Researcher: The target is an EthD domain-containing protein from Halobacteria, with this sequence: MVILARRREDMSHEECIEYMEEEHAPLVQELPGLRKYQSSVPLNPDEAGFDEMAQLWFDSPEEMNDAFESEAGRRVQEDAENFLDADSALMIPVADETVRVNELD

The starting design is a 94-residue minibinder: SGRLREAIRQIEAKARLIENGEVTEPAELARVKQEIFQNMLEAERLKSPLVPGGPREAWRKEVRYQIWRFRVWANGGLLEKVVETSKKVVRLLN

Structure prediction before any mutation:
């Protein structure tokens, strides 16, 4: 799943990222069936229109749904409202991934 | 109030269009799903001003959760789940 989200209006970008790293990301890591979790910060949030990007991997749409229906998933959704504008967030389930080049360490 | 009832009617009517297969064109489906979402936000706002830690906290959390699930399914194109979550939101709003 791919998530693009903006900070709450009452938070700075730096406050948003600090909260994400210290409070939110540990909750996301508790999702059952989560296989991979990456987060990225735009180089220029104001130009991009988003403060953070998250990518979550599950074995299937069913595993993803079960994770977000769990108590851990409810905590993640609830906590997202503490630092993100949840109503403007893009939350996109994606199908297969194709790696075309990977020369990273 | 008429505004709240109208928003709920819009959610129901538009979810029914999807359920019955009356909207199948991808651009029209996207527009109908966006309209459902906007009516969910409007109805939520009209039904209850939110007070953190108030007596409606559990209801508010469940409404927010179901709207969130609706958005995930809407973006995933899983129309059965879109209809299911729309109905859950209507039940919570009534």
């Amino acid at each position: 799943m791919v998530i693009l989200a903006r900070r709450r209006e009452d938070m700075s970008h730096e406050e948003c990222i600090e909260y994400m790293e210290e409070e939110h990301a540990p909750l996301v890591q508790e999702l059952p069936g989560l296989r991979k979790y990456q987060s990225s910060v735009p180089l220029n949030p104001d130009e991009a229109g988003f403060d953070e990007m998250a990518q979550l991997w599950f074995d299937s749409p069913e595993e993803m749904n079960d994770a977000f229906e769990s108590e851990a998933g409810r905590r993640v959704q609830e906590d997202a409202e503490n630092f993100l504008d949840a109503d403007s967030a893009l939350m996109i389930p994606v199908a297969d991934e194709t790696v075309r080049v990977n020369e990273l360490d | 109030s008429g505004r709240l009832r109208e928003a709920i009617r819009q959610i129901e009517a538009k979810a029914r269009l999807i359920e019955n297969g009356e909207v199948t064109e991808p651009a029209e489906l996207a527009r109908v799903k966006q309209e459902i979402f906007q009516n969910m936000l409007e109805a939520e706002r009209l039904k209850s001003p939110l007070v953190p830690g108030g007596p409606r906290e559990a209801w508010r959390k469940e409404v927010r959760y179901q709207i969130w699930r609706f958005r995930v399914w809407a973006n995933g194109g899983l129309l059965e789940k879109v209809v299911e979550t729309s109905k859950k939101v209507v039940r919570l709003l009534n």

Where do they meet?

Modeller: The binder lays its third helix across a mostly helical site. The target offers a hydrophobic patch around Met64, Phe68 and the strand residue Met91, bordered by polar residues including Asn65, Glu69, Arg74, Gln77, Glu81 and Asp87. All structures and binding outcomes here are computed, not measured.

Researcher: Each variant is compared with the parent sequence, the best design so far. What does F37Y do, in the binder's second helix?

Modeller: It is predicted to be deleterious. Phe37 only grazes target Asp87, and the tyrosine variant has no reliable pose, so contacts cannot explain the loss. Phe37 stays.

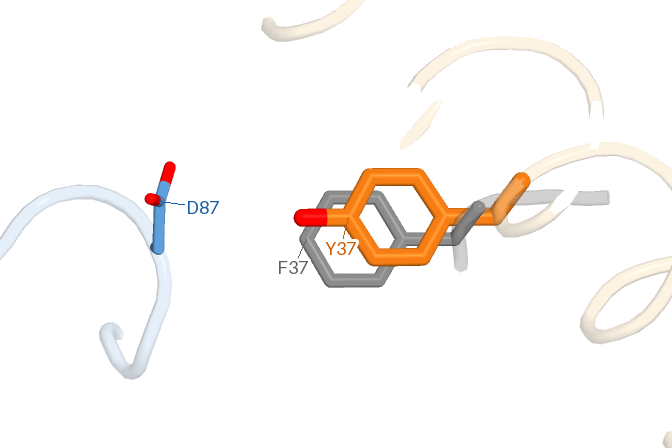
F37Y beside target Asp87, with the old side chain in gray, the new one in orange and the target in blue. The close-ups each come from a single predicted structure, whose polar contacts are dashed; the description keeps to bonds found in a majority of the models.

Researcher: And Y65A, in the third helix?

Modeller: That variant is predicted to bind far more weakly and is dropped. Tyr65 hydrogen-bonds to the backbone of target Phe68 and rests against Phe68, Arg74 and Gln77. With alanine, the binder cannot be placed with confidence, probably because a methyl group replaces neither the ring's surface nor its hydroxyl.

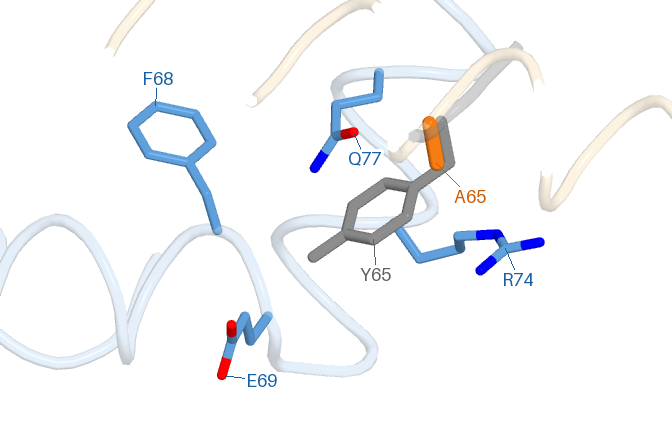
Y65A with target Phe68, Glu69, Arg74 and Gln77.

Researcher: What about R69L, one turn along?

Modeller: This mutation is predicted to be beneficial and enters the parent sequence. Arg69 hydrogen-bonds to target Asn65, whereas leucine lies against target Phe68, suggesting that a nonpolar side chain suits this spot. Binder Val72 also reaches that ring, while binder Trp73 and Lys81 gain packing and a salt bridge, respectively, with target Glu69. Some packing against target Met91 and Pro93 is lost.

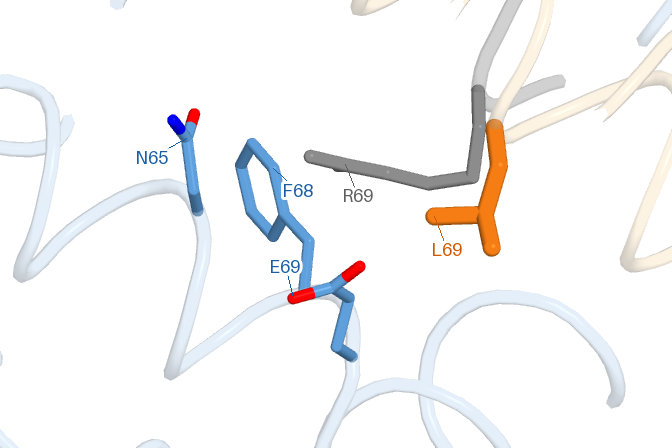
R69L with target Asn65, Phe68 and Glu69.

Researcher: How does G76Y fare, at the end of that helix?

Modeller: It is predicted to be neutral, so glycine stays. Gly76 scarcely reaches target Pro93, while tyrosine covers Pro61, Met64 and Pro93, and binder Asn75 also meets Pro93. The contacts do not explain why the added packing brings no gain.

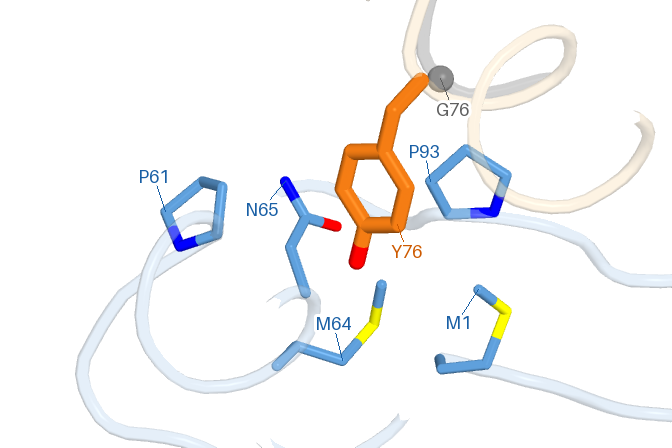
G76Y with target Met1, Pro61, Met64, Asn65 and Pro93.

Researcher: What happens with R71F, also in the third helix?

Modeller: Predicted binding is much weaker, and arginine is retained. Arg71 hydrogen-bonds to the target backbone at Ala86, Asp87 and Ala89 and leans on Met91. The variant yields no trustworthy pose. Phenylalanine cannot donate those hydrogen bonds, so the mutation likely removes an anchor.

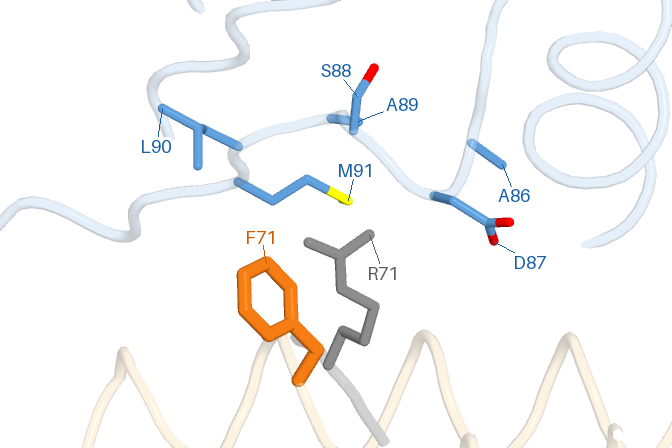
R71F with the target stretch from Ala86 to Met91.

Researcher: And W73A, two residues on?

Modeller: This variant is predicted to bind far more tightly and becomes the parent sequence. Trp73 sits against target Glu69, whereas alanine just brushes Asn65. Binder Leu69 now contacts target Glu69 and binder Val72 reaches Met64, so removing the bulky ring may let its neighbours settle closer. The gain comes even though target Asp87 loses its backbone bond to binder Arg71 and lies near the like charge of binder Glu44.

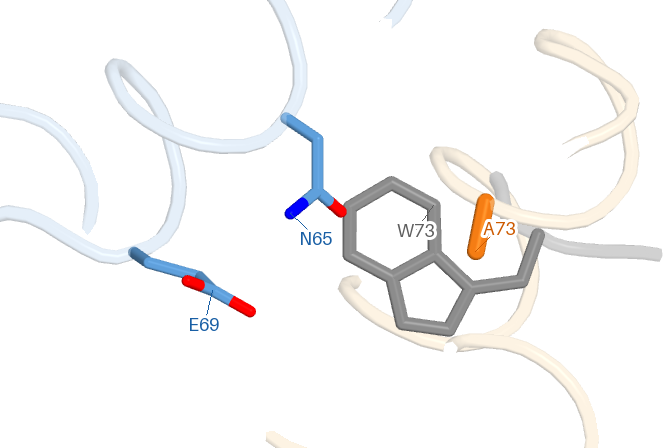
W73A with target Asn65 and Glu69.

Researcher: Back at binder position 69, what does L69Y do?

Modeller: It is predicted to be strongly deleterious, so leucine remains. Leu69 contacts target Phe68 and Glu69. Tyrosine keeps the Glu69 contact and hydrogen-bonds to Asn65 and Glu69, but leaves Phe68, and binder Val72 loses target Met64. New contacts elsewhere with target Glu81 and Asp87 do not compensate. As with arginine here, polar bonds seem a poor substitute for covering the target's ring.

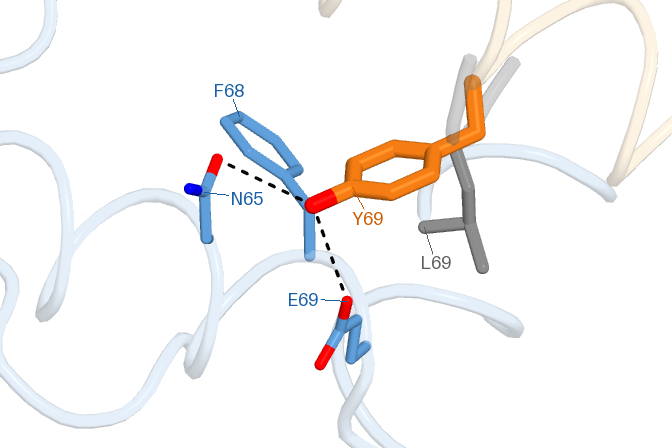
L69Y with target Asn65, Phe68 and Glu69.

Researcher: What about W68F, in the middle of the binder's third helix?

Modeller: Tighter binding is predicted, and the mutation is carried forward. Trp68 touches target Phe68, Gln77 and Met91, and phenylalanine keeps the first two. Binder Arg60 gains a salt bridge to target Glu81, binder Lys61 loses its contacts with Glu78, and binder Glu44 is no longer close to Asp87. The smaller ring may seat the helix better, though these charge shifts could also contribute.

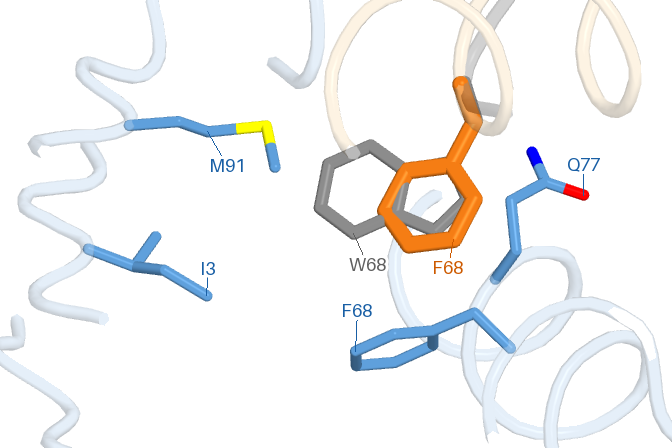
W68F with target Ile3, Phe68, Gln77 and Met91.

Researcher: And R64S, a turn earlier?

Modeller: The variant is predicted to bind more weakly and is set aside. Arg64 lies along target Glu81 and forms salt bridges with Glu81 and Asp87, while serine hardly reaches Gln77 and Glu81. The bridge from binder Arg60 also goes, and binder Glu44 again approaches target Asp87. This acidic edge appears to favor a long, positive side chain.

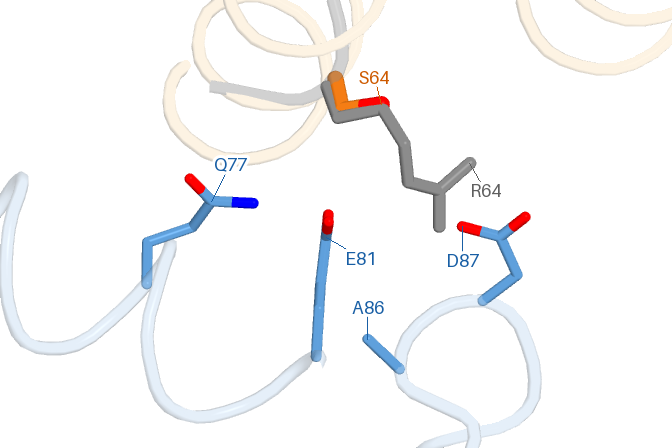
R64S with target Gln77, Glu81, Ala86 and Asp87.

Researcher: How does the binder respond to F68I?

Modeller: The mutation is predicted to be highly deleterious and is not kept. Isoleucine holds on to target Gln77 but loses target Phe68. Binder Leu41 and Arg64 lose packing against Asp87 and Glu81, respectively, and binder Arg71 loses its bond to the Ala86 backbone. A branched aliphatic side chain probably cannot reproduce the fit between two aromatic rings.

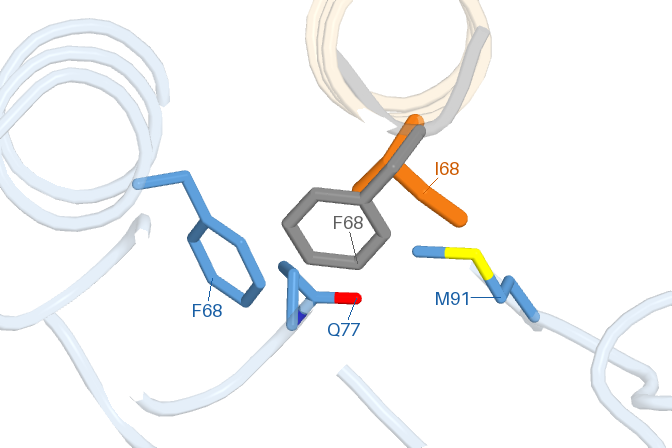
F68I with target Phe68, Gln77 and Met91.

Researcher: And F68Y at the same position?

Modeller: Weaker binding is predicted, so phenylalanine stays. Tyrosine preserves the contacts with target Phe68 and Gln77 and adds Met91, which leaves the loss without an obvious cause. One possibility is that its hydroxyl, like tryptophan's larger ring, adds bulk and polarity that fit less well here.

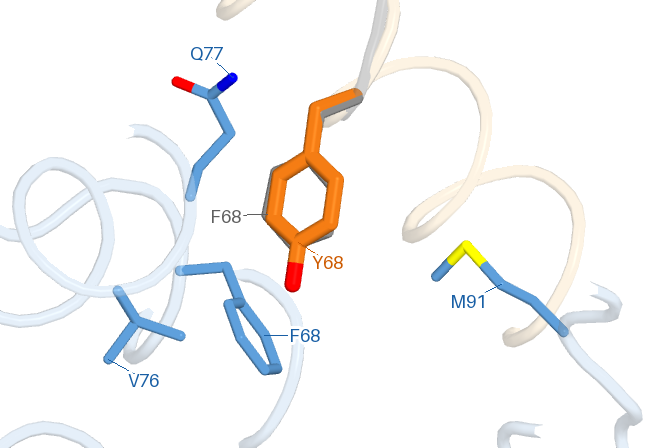
F68Y with target Phe68, Val76, Gln77 and Met91.

Researcher: Returning to binder position 65, what does Y65H do?

Modeller: It is predicted to be deleterious and is left out. In this parent sequence, Tyr65 hydrogen-bonds to the backbone of target Phe68 and Glu69 and lies against Arg74 and Gln77. Histidine keeps the packing and the Phe68 bond but trades the Glu69 bond for one to Arg74. It may be too short to engage both backbone sites.

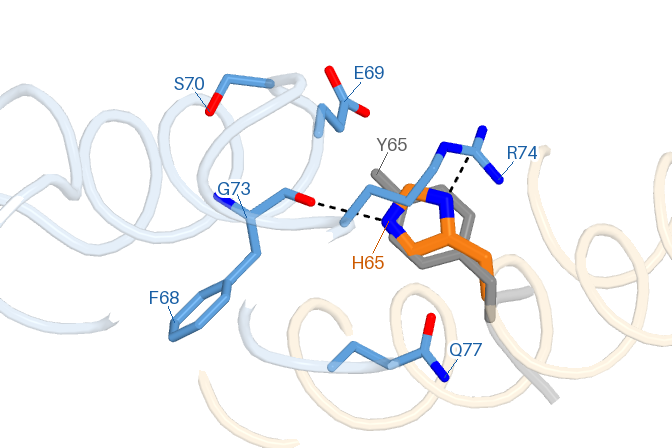
Y65H with target Phe68, Glu69, Arg74 and Gln77.

Researcher: What about Y65Q?

Modeller: This too is predicted to bind more weakly, and Tyr65 remains. Glutamine keeps the backbone bond to target Phe68 and the contact with Arg74, but loses the Glu69 bond and the Gln77 packing. Tyrosine's advantage seems to lie in combining a broad ring with a far-reaching hydroxyl.

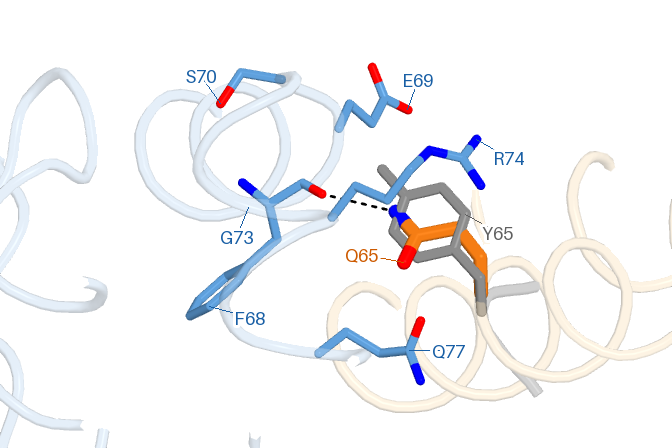
Y65Q with target Phe68, Glu69, Arg74 and Gln77.

Researcher: How does F37Y fare in the current parent sequence?

Modeller: Here it is predicted to be neutral and is not adopted. Phe37 skims target Asp87, while tyrosine hydrogen-bonds to its backbone. Binder Glu84 also comes near target Glu69, and that repulsion may offset the bond. The same mutation is predicted to be deleterious in the starting design, so its effect appears to depend on the surrounding sequence.

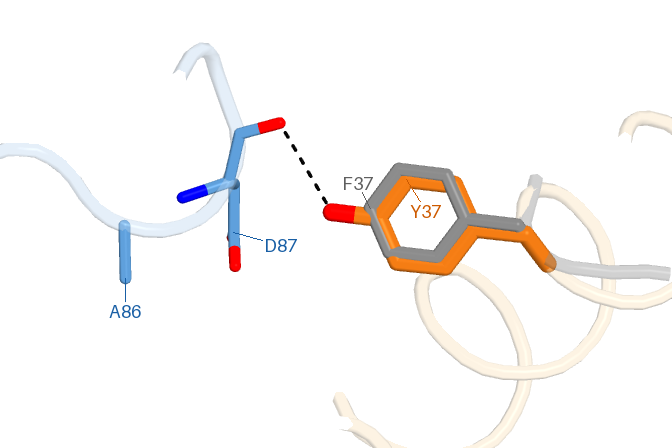
F37Y with target Ala86 and Asp87.

Researcher: And G76N, at the end of the third helix?

Modeller: Predicted binding is about the same, so Gly76 stays. Glycine makes only glancing contact with target Pro61 and Met64, whereas asparagine settles against Pro61. Binder Val72 loses target Met64 and binder Asn75 loses its bond to the Met91 backbone, so the changes may cancel.

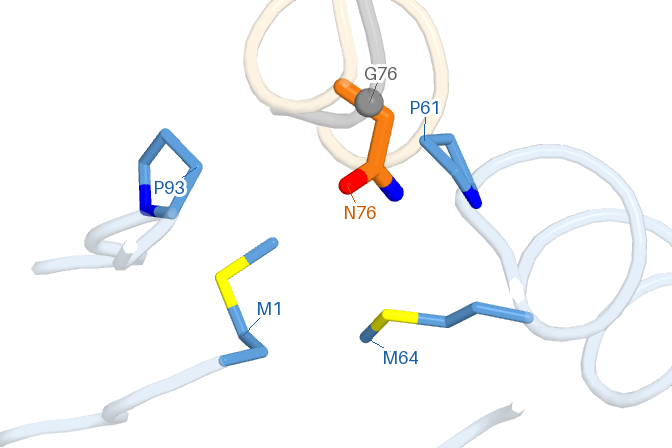
G76N with target Met1, Pro61, Met64 and Pro93.

Researcher: What does L78E do, in the loop after that helix?

Modeller: The variant is predicted to bind far more weakly and is discarded. Leu78 nestles against target Pro61, Glu62 and Asn65. Glutamate only grazes Pro61 and Asn65, and binder Val72 loses target Met64. Lost packing is the likely cost, perhaps compounded by a negative charge near target Glu62.

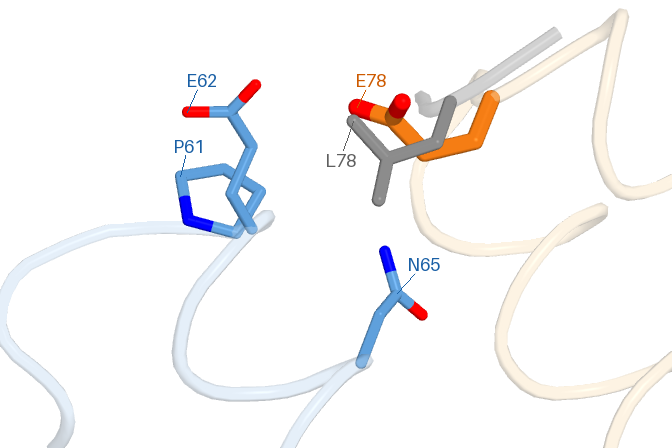
L78E with target Pro61, Glu62 and Asn65.

Researcher: Which design is best overall?

Modeller: The one carrying R69L, W73A and W68F. It has a confidently modelled interface and is predicted to bind far more tightly than the start. Its sequence is: SGRLREAIRQIEAKARLIENGEVTEPAELARVKQEIFQNMLEAERLKSPLVPGGPREAWRKEVRYQIFLFRVAANGGLLEKVVETSKKVVRLLN

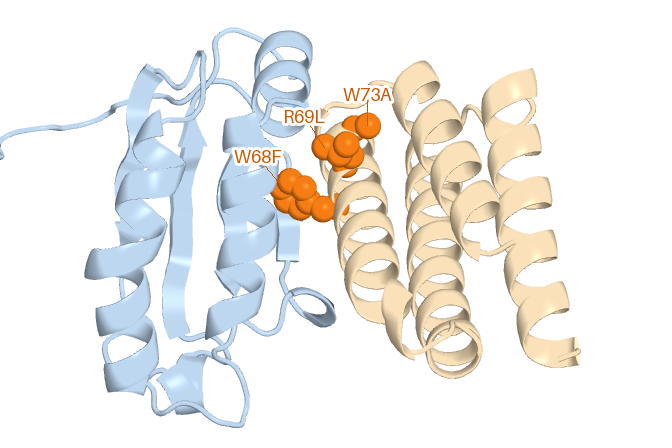
The final complex, with the target in pale blue, the binder in pale orange and the side chains that differ from the start as orange spheres.

Researcher: What does this target want from a binder?

Modeller: The predictions favor a helix that covers target Phe68 with closely fitting nonpolar side chains: phenylalanine at binder position 68 and leucine at 69, supported by Val72. They prefer small alanine to tryptophan at 73, and leucine to glutamate in the loop at 78.

Around that core, they favor polar groups with reach. Binder Tyr65 and Arg71 hydrogen-bond to the target backbone, and binder Arg64 pairs with target Glu81 and Asp87.

They disfavor shortening the side chain at binder position 64 or 65, removing the hydrogen-bond donors at 71, losing the ring or adding a hydroxyl at 68, and putting polar groups at 69 or 78. Extra contacts from positions 37 and 76 bring no predicted gain, so fit at the centre appears to matter more than added contact at the rim.